Side-chain swaps in a minibinder against a RusA family endodeoxyribonuclease

The starting design was an 82-residue minibinder that laid three strands and a loop against a largely helical surface of its target, a RusA family crossover junction endodeoxyribonuclease from Eubacteriales. All structures and outcomes described here were computed predictions, and none was measured in an experiment.

Target sequence: MEYKFTIPRIPGMNEYTDANRAHYGKGGRMKKKYEDEIIAHIRKQIPSVHMLTKPVLIYYQFYEINGRRDNDNILSCAAKFVQDSLKRAWIIRDDGQKYIPHFYFDTFVDKENPRIEVTITELTEEQAKMTLRELFKDLETG

Starting design: MTKEELAVEALRAAGRLPREPVAVEVDGVRVELQARPEEYDGEKEVSVFAWVRDDYVIVSLDRDGLRAAGFSDETIDRFLAQ

The predicted pose of the binder on its target:
Amino acid sequence: MEYKFTIPRIPGMNEYTDANRAHYGKGGRMKKKYEDEIIAHIRKQIPSVHMLTKPVLIYYQFYEINGRRDNDNILSCAAKFVQDSLKRAWIIRDDGQKYIPHFYFDTFVDKENPRIEVTITELTEEQAKMTLRELFKDLETG
Amino acid sequence: MTKEELAVEALRAAGRLPREPVAVEVDGVRVELQARPEEYDGEKEVSVFAWVRDDYVIVSLDRDGLRAAGFSDETIDRFLAQ
Repeated sequence: MEYKFTIPRIPGMNEYTDANRAHYGKGGRMKKKYEDEIIAHIRKQIPSVHMLTKPVLIYYQFYEINGRRDNDNILSCAAKFVQDSLKRAWIIRDDGQKYIPHFYFDTFVDKENPRIEVTITELTEEQAKMTLRELFKDLETG
Repeated sequence: MTKEELAVEALRAAGRLPREPVAVEVDGVRVELQARPEEYDGEKEVSVFAWVRDDYVIVSLDRDGLRAAGFSDETIDRFLAQ
């Protein structure tokens, strides 16, 4: 099974770190606000999703205003916020390797519509134990 | 009322902090809500997750907000200890 949703662009790790410093460790409050927004988007776009019991593969497509942000800055914050949002929304039980054995991403430029597109794919136990390279070959052959 | 205000009024009308989804009607609007204890920056609160009409909203209530919604300190303490 495959589930897709789109959320607005969220802050990078540098922005999150700066907010945490500037607010006496209030980065948790900032993260919560973004998670609340992410959850609202998820619930609105895939309202029928129940808690997934299978391991999942998560694919992030970052549509950036320009190419200036480093991939690790984008990914580390966005992956954390999205995965914690999925957990808080009871879409996944936990974000550990048992439930999210793999995730991957691509970056694009779209000045007019910056966003994150998220695709969640349920895996079999065999697929969850594969390396990502093996998994892509397996998914290509069906 | 805003969807946030409707969610809080539905919690008041429910008269409890439901961990499983419950449905309550407020001013002819069906609200489906559940509550969870959460902690941010070392401070405990309750997050109310609600469907209001065709919108989803999350409202954060600290102790003062929970008291204003009609909950005793004993009920609040028991819920936050989970």

The binder's acidic E38, E43, E45 and D55 formed salt bridges with the target's basic R29, K32, K44 and R88. Binder Y40 and D41 sat against the target around G28, while binder W51, Y56 and I58 covered a patch running from target D36 to P47. Each trial made one or more swaps in the parent sequence, meaning the best binder design up to that point.

Trial 1 combined D41H with D55E and ranked worse than the parent sequence. Binder D41 had rested against target K26 and G28 and hydrogen-bonded to the backbone of G28 and R29, while binder D55 had paired with target K44. The variant could not be placed reliably. Histidine may have been a poor substitute for a compact carboxylate at that backbone, but the effects of the two swaps could not be separated.

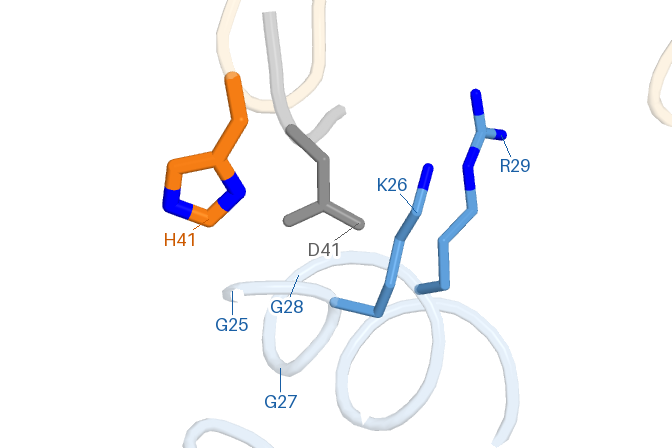
D41H, overlaid on the earlier design's pose near target K26, G28 and R29, with the old side chain gray, the new one orange and target residues blue. The close-ups each come from a single predicted structure, whose polar contacts are dashed; the description keeps to bonds found in a majority of the models.

Trial 2, D41P alone, ranked worse. No dependable pose emerged. Proline has no side-chain group to accept hydrogen bonds and also restricts the shape of a loop, so either property could have undone the contacts that aspartate made with the target backbone.

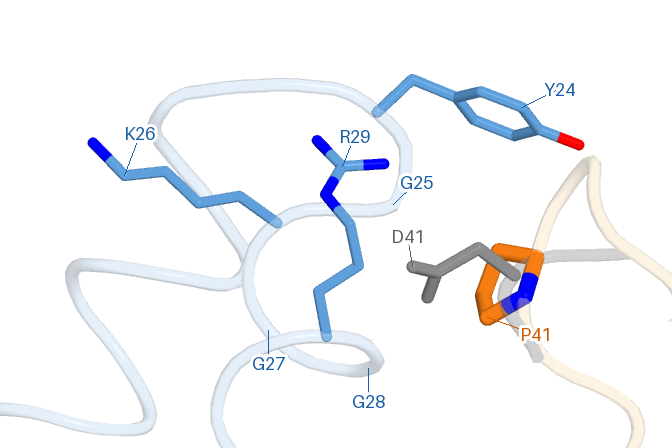
D41P beside the target stretch from Y24 to R29.

In trial 3, E43W ranked worse. Binder E43 had formed a salt bridge with target R29, and with tryptophan the binder's position became uncertain. A bulky neutral ring probably could not make up for the lost charge pairing.

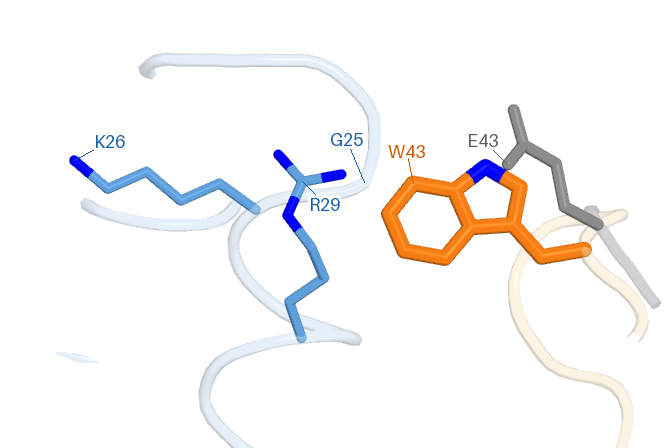
E43W with target G25, K26 and R29.

Trial 4 made R36K, which ranked better and entered the parent sequence. Like arginine, lysine hydrogen-bonded to the backbone of target R88 and lay against target W90. In addition, binder Q34 and F49 now touched W90. The slimmer lysine may have let its neighbors close around the tryptophan while keeping the positive charge.

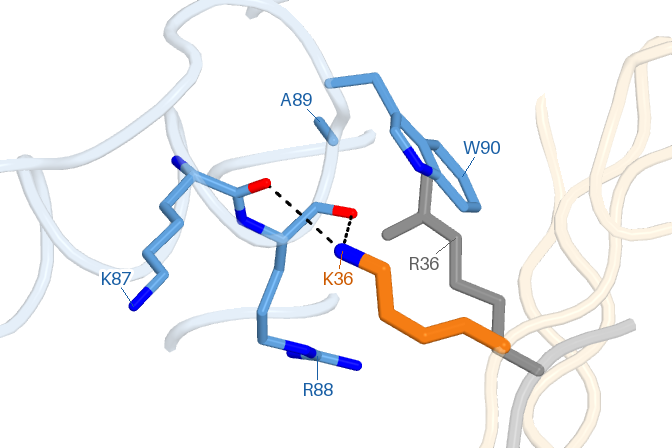
R36K with target K87, R88, A89 and W90.

Trial 5 paired Q34R with E38V, and the result ranked far worse. Binder Q34 had leaned on target W90, and binder E38 had formed a salt bridge with target R88. The variant had no trustworthy pose. Valine cannot keep that bridge, and arginine added positive charge facing a basic surface, so either swap could have contributed.

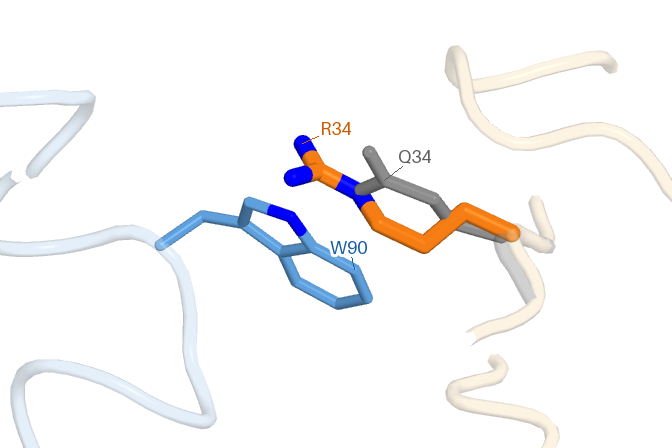
Q34R, overlaid on the earlier design's pose, with target W90.

Trial 6 introduced A35S, which ranked better and was carried forward alongside R36K. Both alanine and serine only grazed target W90 from the binder's second strand, so the contacts did not explain the gain.

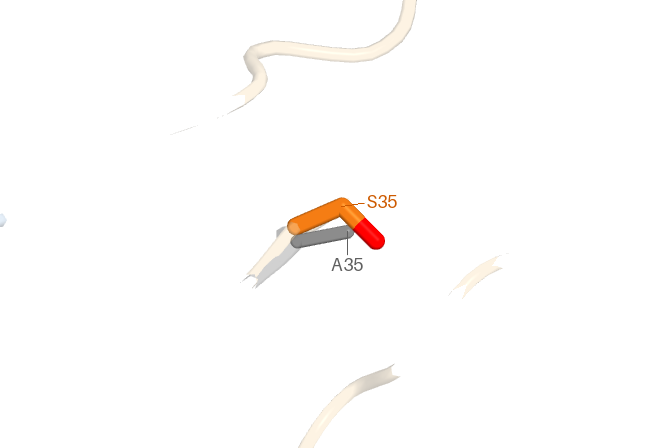
A35S, with no target residue near enough to draw.

With R30E, trial 7 ranked about the same, and the swap was not kept. Binder position 30, also in the second strand, made no lasting contact with the target as either residue, which may be why reversing its charge mattered little.

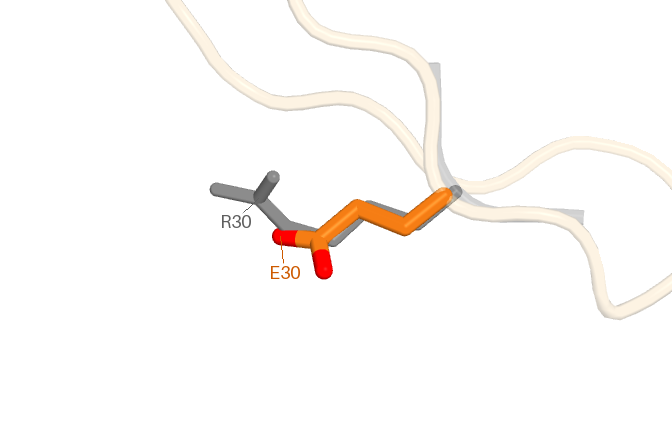
R30E, with no target residue in drawing range.

Trial 8 tested E38A by itself and ranked far worse. Glutamate had lain against target R88 and paired with its charge, whereas alanine made no consistent contact. Binder Y40 also lost its packing against target R29, and binder E43 and E45 lost their salt bridges to it. New hydrogen bonds appeared from binder K36 to the target K87 backbone, binder Y40 to target E35, and binder S47 to target R88, but they did not compensate. This rearrangement suggested that E38 helped align the wider interface.

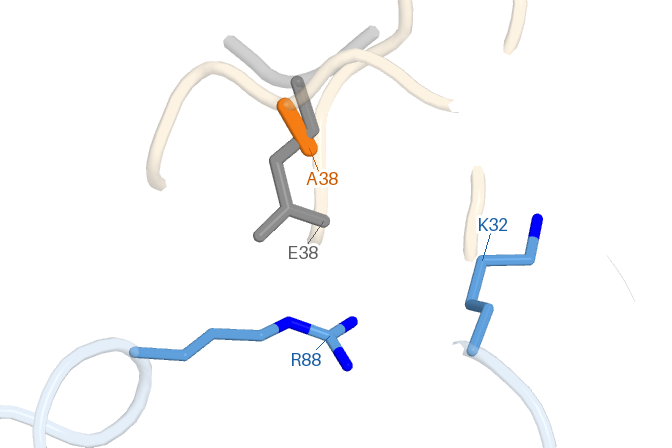
E38A with target K32 and R88.

F49D, in trial 9, ranked far worse. From the binder's third strand, F49 had packed against target W90, and the aspartate variant could not be placed with confidence. A small charged group, costly to strip of water, was probably a poor partner for the broad tryptophan ring.

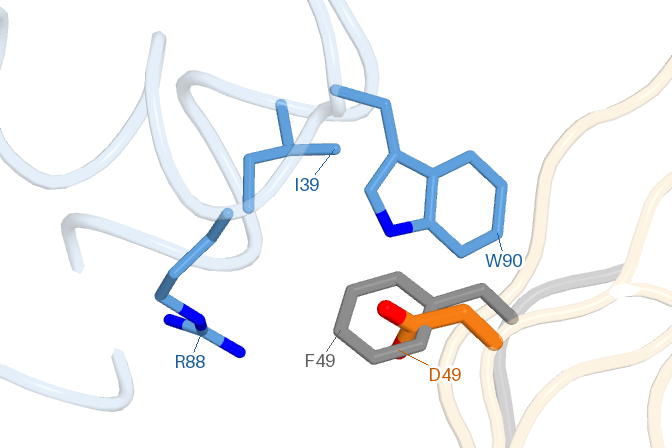
F49D with target I39, R88 and W90.

Trial 10 brought together V8I and K36Q and ranked far worse. Position 8, in the binder's first helix, had no regular target contact before or after. At binder position 36, glutamine merely brushed target R88, giving up lysine's backbone hydrogen bond and its contact with target W90. Binder F49 also came away from W90, and binder D55 lost its salt bridge to target K44. These changes pointed toward K36Q, though this trial alone could not establish that.

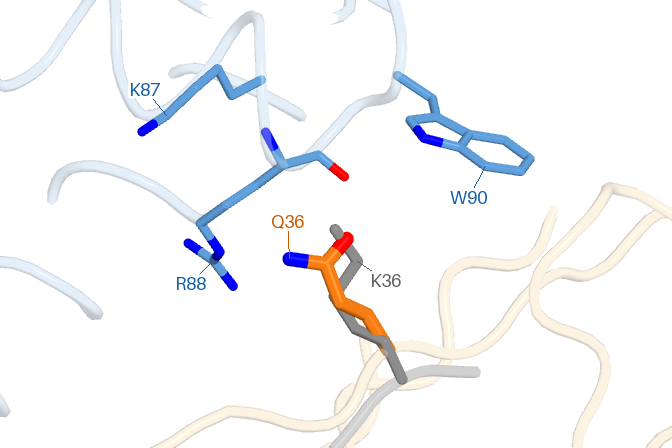
K36Q with target K87, R88 and W90.

Trial 11 made F49S and ranked far worse. The phenyl ring that had met target W90 was gone, and no reliable pose was found. Since serine is neutral, the result suggested that losing the large nonpolar surface was damaging even without the charge that aspartate had brought.

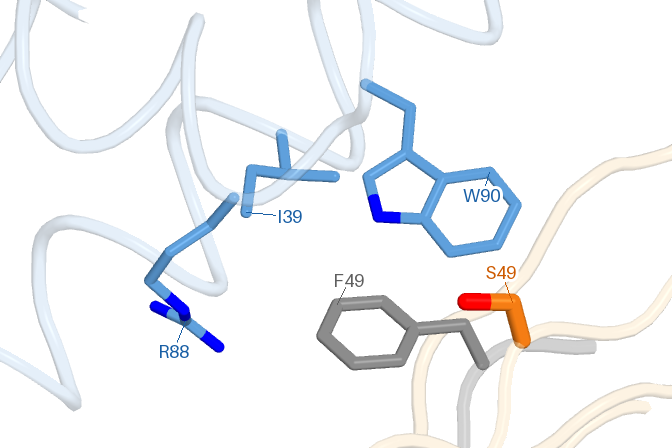
F49S with target I39, R88 and W90.

In trial 12, K36Q on its own ranked far worse. Glutamine only skimmed target R88 and W90, and again binder F49 parted from target W90 and binder D55 from target K44. Binder E20 gained a contact with W90 and binder D41 a salt bridge with target R29, without rescuing the design. K36Q was therefore enough to cause a large drop without V8I. Lysine's reach and charge may both have helped it engage the target backbone.

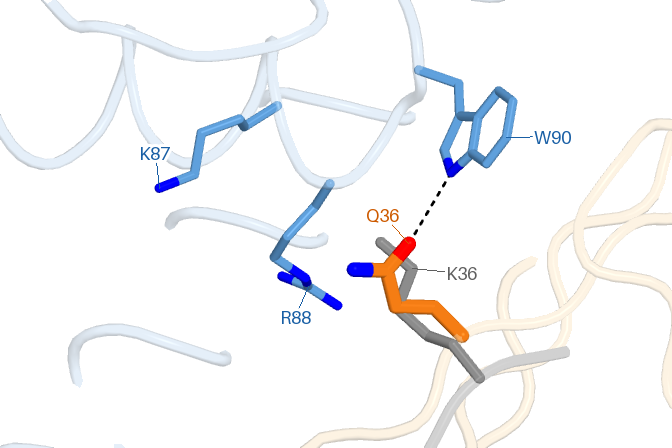
K36Q as a single swap, with target K87, R88 and W90.

Trial 13 combined the binder swaps K44R and R78E and ranked better, so both joined the parent sequence. Neither position, in the third strand and third helix respectively, held a steady target contact before or after, and binder E45 actually lost its salt bridge to target K32. The contacts did not account for the improvement. A more negative binder might suit this basic site, but neither swap could be credited individually.

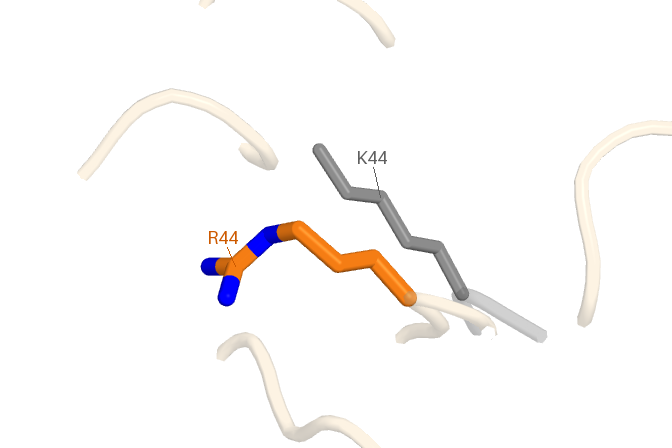
Binder K44R, with no target residue close enough to show.

Trial 14, Q34M with F49V, ranked far worse. In the parent sequence, binder Q34 touched target W90, and binder F49 by now lay against both target R88 and W90. The variant's placement was unresolved. Valine is nonpolar but may have been too short to fill the ring's space, although Q34M could also have been responsible.

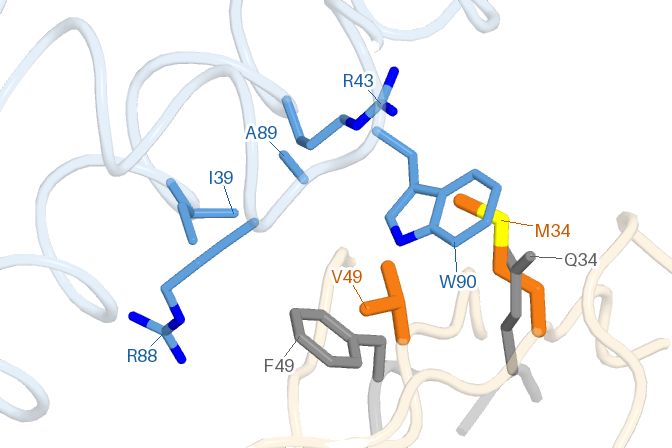
F49V and Q34M with target I39, R43, R88 and W90.

Trial 15 repeated R30E in the updated parent sequence and ranked roughly level with it. Once more neither side chain engaged the target consistently, and arginine was retained.

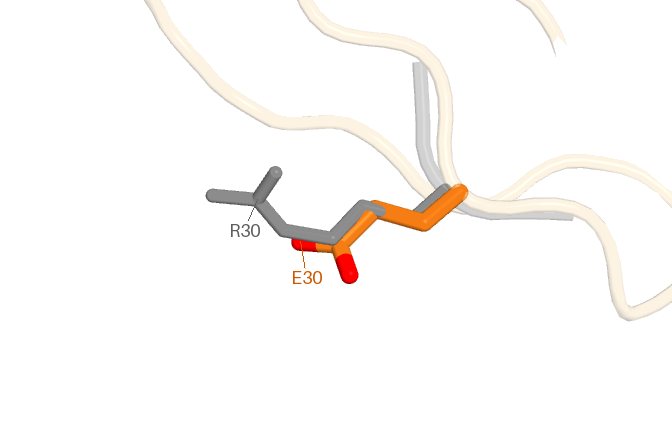
R30E in the updated parent sequence, with no target residue near enough to draw.

Trial 16 joined K36R to F49L and ranked far worse. Binder K36 and F49 had both packed against target R88 and W90, with K36 also hydrogen-bonding to the R88 backbone. The variant yielded no convincing pose. Restoring arginine reversed an earlier gain, and leucine lacks phenylalanine's flat ring, so both plausibly disturbed the same cluster, in unknown shares.

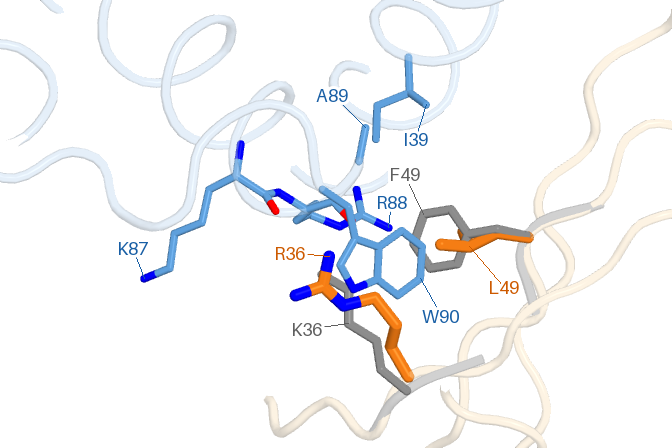
K36R and F49L, overlaid on the earlier design's pose, with target I39, K87, R88 and W90.

The best design overall came from trial 13. It carried A35S, R36K, K44R and R78E, ranked far better than the start, and had a confidently predicted interface.

Final design: MTKEELAVEALRAAGRLPREPVAVEVDGVRVELQSKPEEYDGEREVSVFAWVRDDYVIVSLDRDGLRAAGFSDETIDEFLAQ

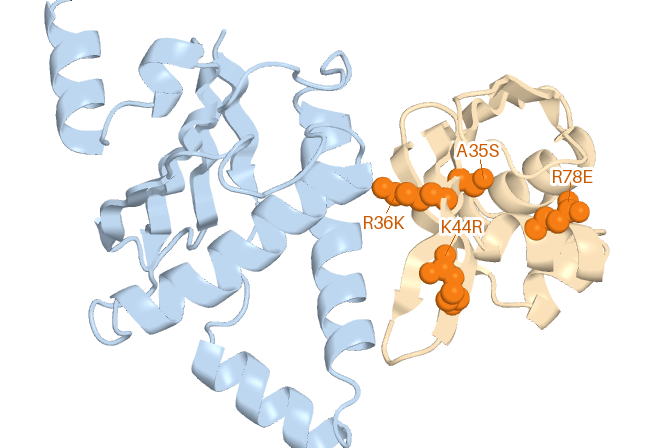
The whole final complex, with the target pale blue, the binder pale orange and the side chains that differ from the start as orange spheres.

The predictions favored a binder that closely surrounded target R88 and W90. At binder position 36, lysine reached the R88 backbone and outranked both arginine and glutamine. Position 38 favored glutamate, paired with the charge of R88, and position 49 favored phenylalanine, since every variant without that ring ranked far worse. Binder Q34 completed the cluster but was never changed alone.

Around target G28 and R29, the predictions favored aspartate at binder position 41 for backbone hydrogen bonds, with acidic neighbors. Binder E45 paired with R29, and E43 outranked tryptophan, although its salt bridge was not among the final contacts. The rest of the modelled interface came from binder Y40 and S60 around target K32, binder W51, Y56 and I58 along target D36, I39, R43 and P47, and binder D55 at target K44, none of them tested singly. Swaps with little or no target contact could still improve the ranking. What the predictions disfavored was removing the acids that faced this basic site, putting proline at binder position 41, shortening the lysine at 36, or replacing the ring at 49 with a small polar or charged side chain.